# Shaping a nanobody interface against ThiS

The target, thiamine biosynthesis protein ThiS: MEILLNGEIYKIPENYALSDLIMRLNLQEKRIAVEINEDIIPRSQYIHRCLQSGDKVEIVHAIGGGSN

The starting binder, a nanobody (VHH): EVQLVESGGGLVQPGGSLRLSCAASGFTISSYTMAWFRQAPGKEREFVAESLVSGRAFYGASVVGRFTMSRDDSKNTVYLQMNSLRAEDTAVYYCAAIRHTLGSPSTEYWGQGTLVTVSS

This is the structural model for those sequences.
């Protein structure tokens, strides 16, 4: 299936949760913020959020690291 | 030099089993998504299975329940156990290693393929 990841079409297998996408992208130990369809998804919910075809996923790094 | 080398293909009767192996060299698979694809004559390449570094595996609809993918990071090798084989499983099976990144092109390595023929 296809999602929009940071504005680009991105192909993933069926039945991916957001946690699986984070693992695929090697972001599991990074400080990040995630939005799906403009809703912020807390890290505690990554395993519960199933991705759907056409989801608009935005992933950004936490700003705090950059100011240091 | 980076290489993926598939093995274990061959001729098998319907209902039989085969185990494919994919040995990686020149890199370690521990941070890669490993995948199997297949291509039958005259058809487009089809997704078969994927294993995330977490150990979670995902399968194509045509093989779910019959195929099992596993990885052995200590041997730098992935496996595809194929059970209950059918004639429509006949294809060249390819191993792939993909390091996905956010905002950059993925790194992809592909093997040359191993032929599986399911025929009585």
């Amino acid at each position: 299936m296809e999602i929009l990841l940071n504005g680009e079409i991105y192909k993933i297998p069926e039945n991916y949760a957001l946690s699986d996408l984070i693992m695929r992208l090697n972001l599991q130990e990074k400080r990040i913020a995630v939005e799906i369809n403009e809703d912020i998804i807390p890290r505690s919910q990554y395993i519960h959020r199933c991705l759907q075809s056409g989801d608009k996923v935005e992933i950004v790094h936490a700003i705090g690291g950059g100011s240091n | 030099e980076v290489q993926l080398v598939e093995s274990g293909g061959g001729l098998v009767q319907p209902g039989g089993s085969l185990r494919l192996s994919c040995a990686a060299s020149g890199f370690t698979i521990s941070s890669y998504t490993m995948a199997w694809f297949r291509q039958a004559p005259g058809k487009e390449r089809e997704f078969v299975a994927e294993s995330l570094v977490s150990g979670r595996a995902f399968y194509g609809a045509s093989v779910v329940g019959r195929f099992t993918m596993s990885r052995d990071d200590s041997k730098n090798t992935v496996y595809l156990q194929m059970n209950s084989l059918r004639a429509e499983d006949t294809a060249v099976y390819y191993c792939a290693a993909i390091r996905h990144t956010l905002g950059s092109p993925s790194t992809e390595y592909w093997g040359q393929g191993t032929l599986v023929t399911v025929s009585s």

Residues are numbered sequentially along each chain, without an antibody numbering scheme. All structures and binding effects here were predicted, not measured.

The site centered on a target helix bearing D20, M23, R24 and L25. The binder's CDR2 lay against this helix and the preceding P13–Y16 loop, with framework F47 also touching target P13. CDR3 met the end of the helix and reached target strand residues L5 and I59. Each trial mutated the best design so far, called the parent.

## Trial 1: T33D, S54P, F58L and L102F

This variant was compared with the parent, and its predicted binding was far worse. Binder T33 (CDR1) had grazed target R24, S54 and F58 (CDR2) had rested on the helix and adjoining loop, and L102 (CDR3) had met target L5 and I59. The variant had no reliable pose, so no single mutation could be blamed. The parent was kept.

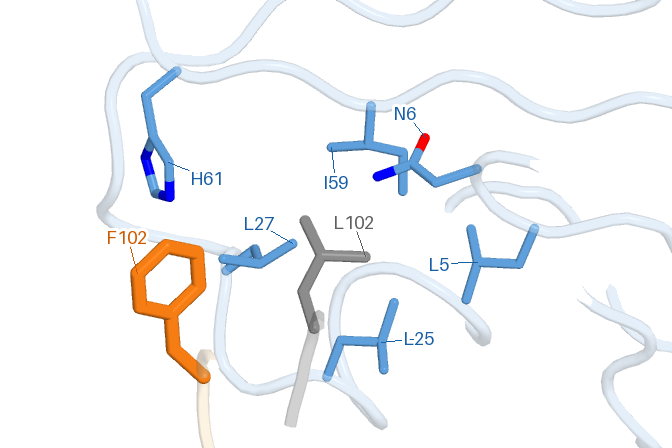
L102F overlaid on the parent's pose, with the old side chain gray, the new one orange, and target residues including L5, L27 and I59 blue. Here and below, any dashes link polar atoms that lie close in one sampled model; only those that persist from model to model count as bonds in the text.

## Trial 2: F58D

Relative to the parent, F58D was predicted to strongly disfavor complex formation. The binder's ring had spread across target P13, N15, Y16 and D20, whereas the variant could not be placed with confidence. Aspartate probably forfeited that broad nonpolar surface and may also have repelled target D20. F58 stayed.

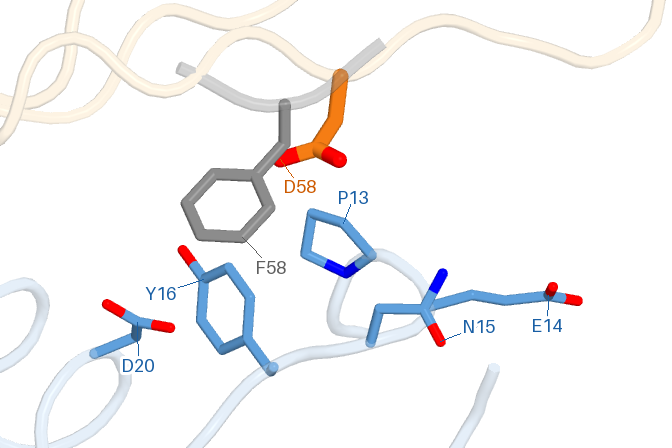
F58D with target P13, N15, Y16 and D20.

## Trial 3: S31D

The S31D variant was expected to associate about as readily as the parent. This CDR1 serine had only brushed target N26, and aspartate made no lasting contact. The position seemed too peripheral for the charge to matter, and the mutation was dropped.

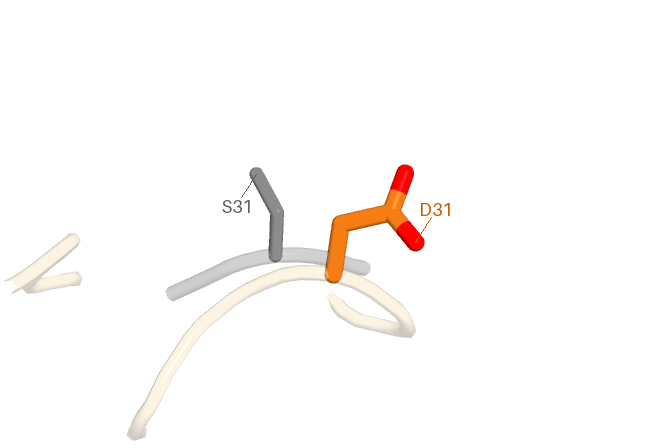
S31D, with no target residue near enough to draw.

## Trial 4: F58T

With F58T, the modelled hold on the target was far weaker, and the parent was retained. Again no dependable pose emerged. Threonine is uncharged, so repulsion could not explain both replacements at binder position 58. Loss of the large ring covering target P13 and Y16 was the likelier common cause.

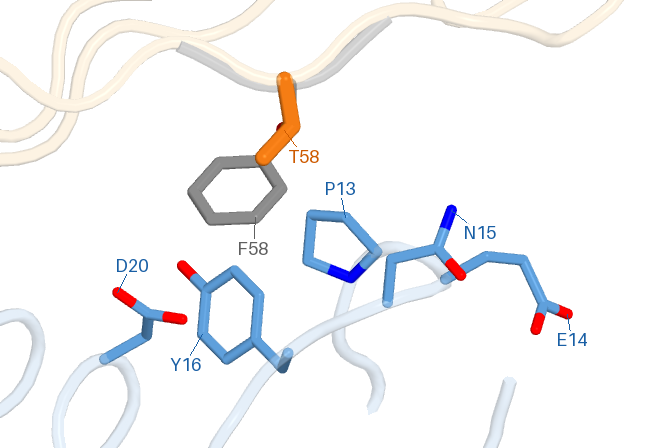
F58T overlaid on the parent's pose beside target P13, N15, Y16 and D20.

## Trial 5: S104H

In predicted binding, S104H put the binder on par with the parent. Neither serine nor histidine at this CDR3 position touched the target consistently, so the larger side chain apparently had nothing to engage. It was not adopted.

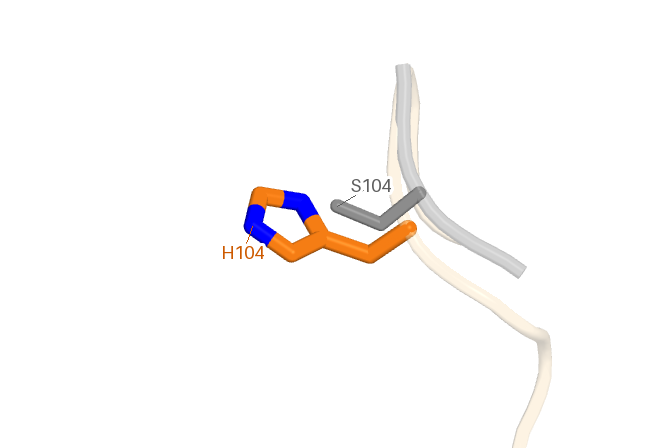
S104H, with no target residue within drawing range.

## Trial 6: E50K, L52E, S54V and L102I

This combination was computed to bind far worse and was discarded. In CDR2, binder E50 had formed a salt bridge with target R24 and a hydrogen bond to Y16, while L52 lay against target Y16, D20, M23 and R24. No convincing pose survived. Lysine facing target R24 and glutamate near target D20 could both be repulsive, although neither was separated from the changes at binder positions 54 and 102.

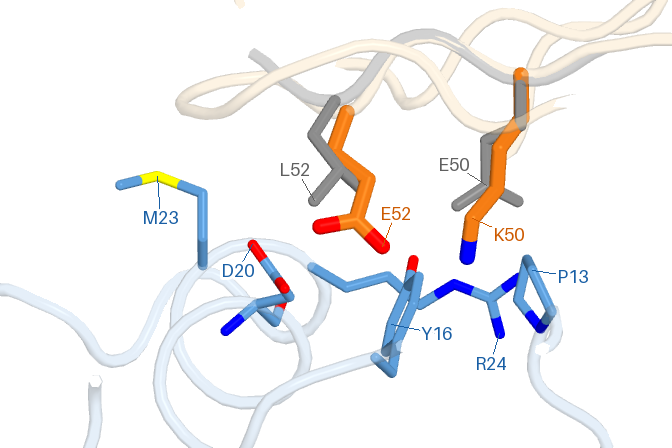
E50K and L52E overlaid on the parent's pose beside target Y16, D20, M23 and R24.

## Trial 7: S54P, F58L, R99P and H100S

These mutations seemed, in the model, to greatly disfavor the complex. In CDR3, binder H100 had hydrogen-bonded to target R24 and leaned on R24 and L25, while R99 skimmed target N26. The variant's placement was unreliable. It lacked two rings and gained two prolines, which restrict loop backbones, so several explanations were possible. The parent remained.

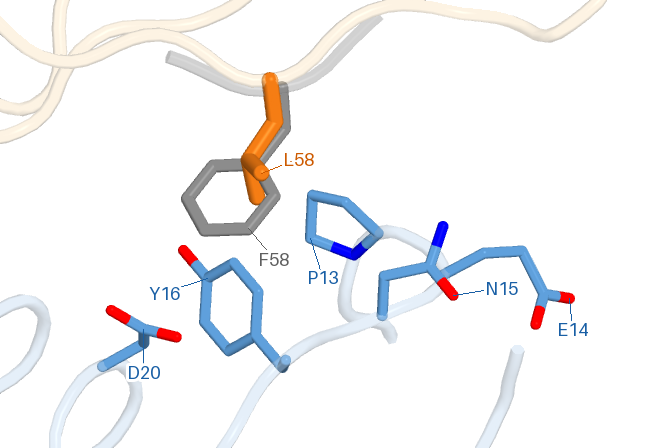
F58L overlaid on the parent's pose beside target P13, N15, Y16 and D20.

## Trial 8: S54N

The S54N variant was predicted to associate more readily and became the parent. Both serine and asparagine sat against target M23. Nearby, binder R56 stopped packing against target D20 but kept their salt bridge. These contacts did not explain the gain, though asparagine might suit the local shape of CDR2.

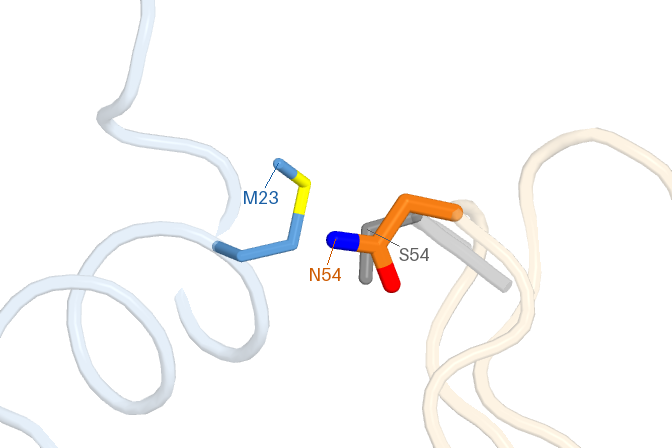
S54N beside target M23.

## Trial 9: V53F, R56K, R99L and L102I

With these mutations, the target was expected to be held more weakly. Binder F53 reached beyond target M23 to N26 and Q28, and K56 preserved the salt bridge to target D20.

In CDR3, however, L99 made no stable contact, and H100 lost its backbone hydrogen bond to target N26. Where the parent's L102 had met target L5, L27 and I59, isoleucine met L25 and I59. Disruption of CDR3 may have outweighed the wider reach of CDR2. None of the mutations was kept.

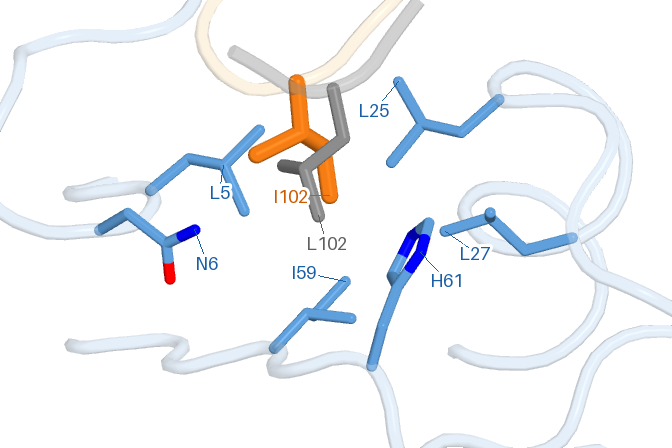
L102I with target L5, L25, L27 and I59.

## Trial 10: H100Y

For predicted binding, H100Y made the binder superior to the parent, and it was carried forward. Like histidine, tyrosine hydrogen-bonded to target R24, lay against R24 and L25, and made a backbone hydrogen bond to target N26. With the partners unchanged, the reason was uncertain. The larger ring may have covered the arginine and leucine side chains more fully.

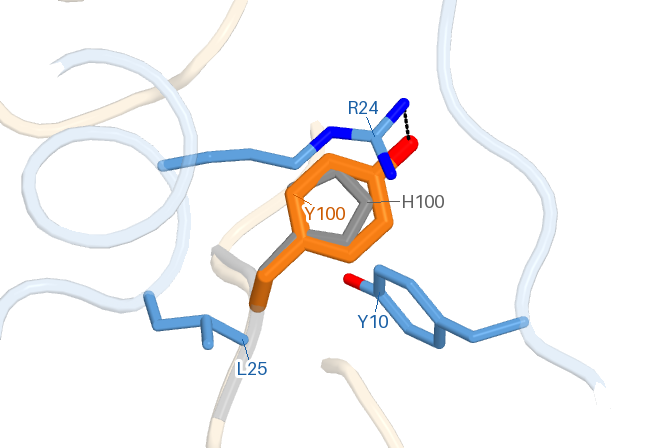
H100Y with target Y10, R24 and L25.

## Trial 11: R56K

The R56K variant was judged equivalent to the parent in modelled binding and was not adopted. Lysine kept the salt bridge to target D20 and also packed against it, while binder L52 lost contact with target Y16. Either positive side chain seemed adequate opposite the aspartate.

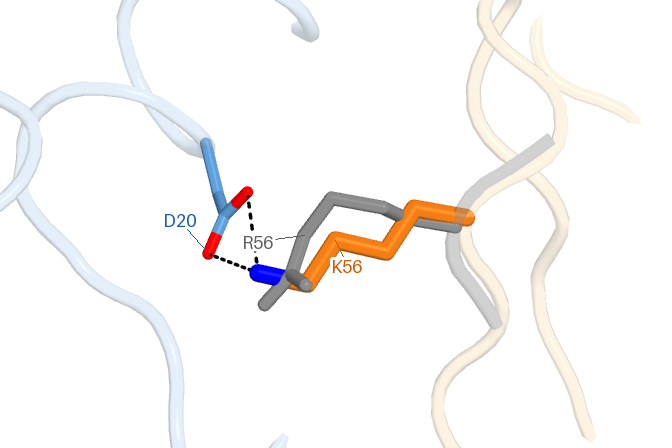
R56K beside target D20.

## Trial 12: S31N, L52F, Y100N and L102I

Relative to the parent, this set was predicted to disfavor binding and was rejected. Binder N31 stayed marginal, F52 met only target M23 and R24, and I102 no longer reached target L5. Binder N100 merely grazed target L25, giving up the hydrogen bonds to R24 and N26.

Elsewhere, binder T33 and E50 gained packing against target R24 and Y16 respectively, but V53 left target M23 and F58 left target N15. Losing the tyrosine plausibly hurt, though that effect was not isolated.

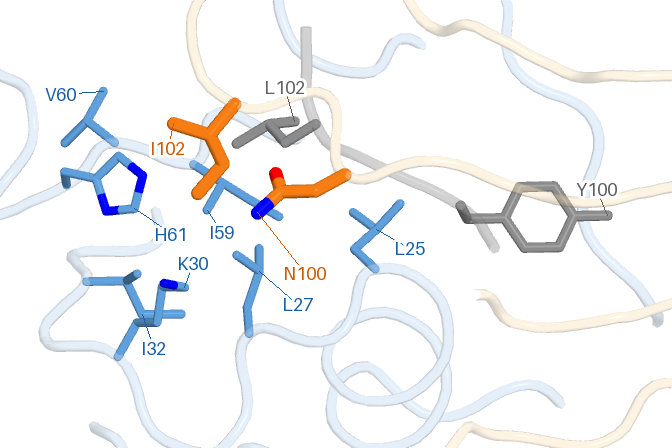
L102I and Y100N with target residues including L25, L27 and I59.

## Trial 13: V53I

The V53I variant was computed to associate about as readily as the parent. Both branched, nonpolar side chains rested on target M23, and the extra carbon found no new partner. Valine was retained.

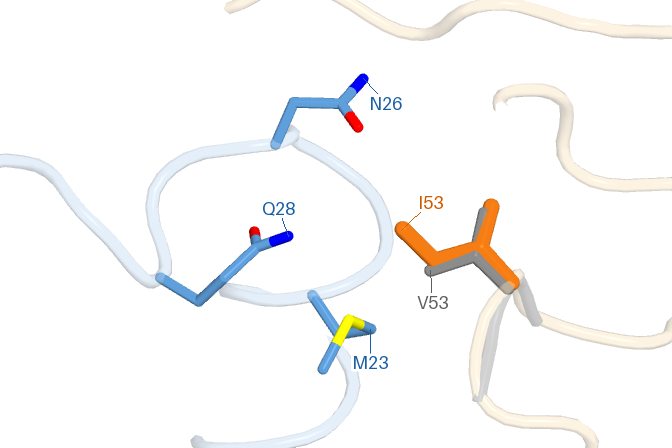
V53I with target M23, N26 and Q28.

## Trial 14: F58L

With F58L alone, the predicted grip on the target was far weaker. Leucine still touched target P13 and Y16 but missed N15 and D20, and binder L52 also slipped off target Y16. Taken with the aspartate and threonine variants, this suggested that being nonpolar was insufficient and that the ring's broad, flat shape mattered. F58 was kept.

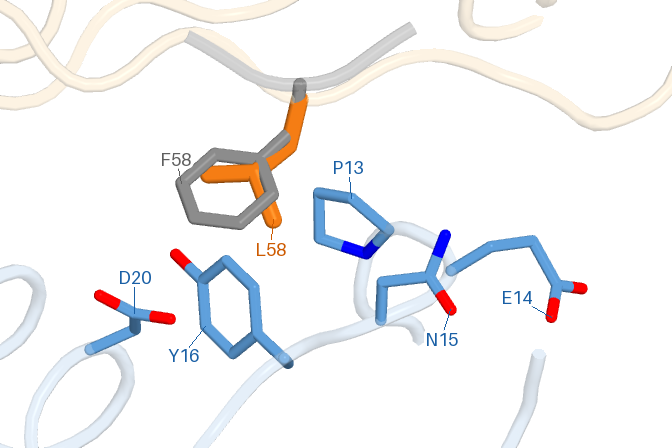
F58L with target P13, N15, Y16 and D20.

## Trial 15: L52F

In modelled binding, L52F made the binder far inferior to the parent, so leucine stayed. Phenylalanine touched the same target residues, Y16, D20, M23 and R24. Yet binder V53 lost target M23 and F58 lost target N15, just as in trial 12. The bulkier ring may have displaced its CDR2 neighbors. The milder setback in trial 12, which also included L52F, suggested that these effects did not simply add up.

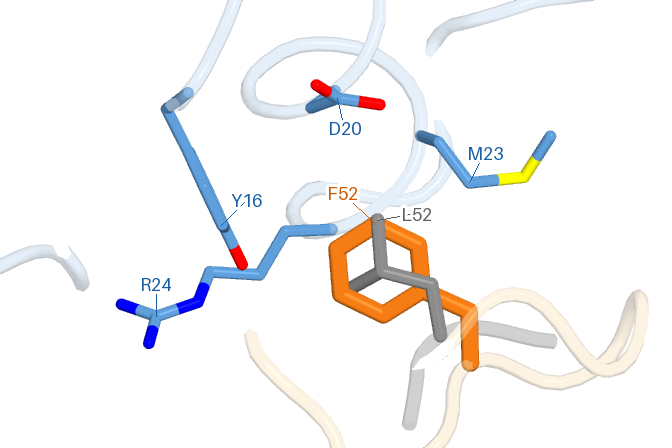
L52F with target Y16, D20, M23 and R24.

## Trial 16: R56K, R99Y, T101V and S104G

This variant was predicted to bind better than the parent, and all four mutations were adopted. Binder Y99 packed against target N26, which arginine had only skimmed. V101, like threonine, scarcely reached target L25, and position 104 still had no steady contact. K56 repeated the changes seen in trial 11, including the loss of contact between binder L52 and target Y16.

Since R56K alone had been neutral, CDR3 was the likelier source of the gain. Y99 offered a plausible explanation, but valine and glycine could also have altered the loop's shape.

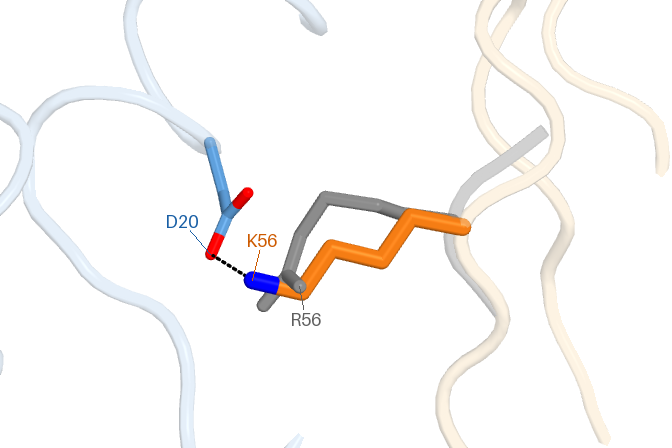
R56K beside target D20.

## The resulting design

The best design overall came from trial 16: EVQLVESGGGLVQPGGSLRLSCAASGFTISSYTMAWFRQAPGKEREFVAESLVNGKAFYGASVVGRFTMSRDDSKNTVYLQMNSLRAEDTAVYYCAAIYYVLGGPSTEYWGQGTLVTVSS

It carried S54N, R56K, R99Y, H100Y, T101V and S104G. Its predicted binding was far better than that of the starting binder, and its interface was modelled with confidence.

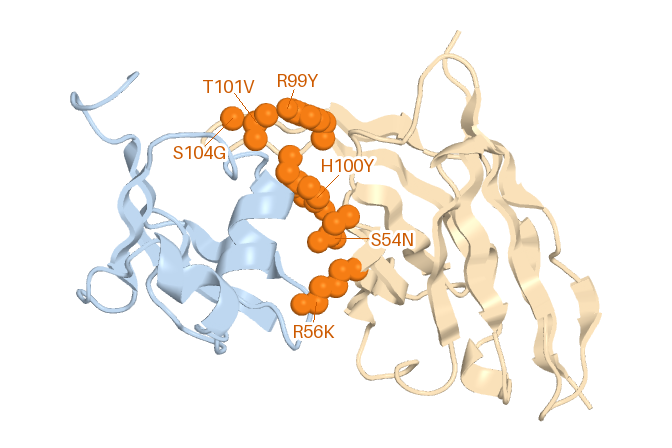
The final complex, with the target pale blue, the binder pale orange, and side chains that differ from the start as orange spheres.

## What ThiS wants from a binder

In CDR2, the predictions favored phenylalanine at 58 across the target's P13–Y16 loop and leucine at 52 against the helix. Near target M23, they accepted valine or isoleucine at binder position 53 and preferred asparagine to serine at 54. Every parent had complementary charges, with binder E50 facing target R24 and arginine or lysine at 56 facing target D20.

In CDR3, they favored tyrosine at 100 against target R24 and L25. The best design also had tyrosine at 99 on target N26 and leucine at 102 on target L5, L27 and I59, though neither was tested alone.

The predictions argued most clearly against shrinking binder F58 or enlarging L52 to phenylalanine. Charge reversal at 50, prolines at 54 or 99, small polar residues at 100 and replacements at 102 appeared only in unfavorable combinations, so they remain suspect rather than individually ruled out. Single changes at the peripheral binder positions 31 and 104 offered no predicted benefit.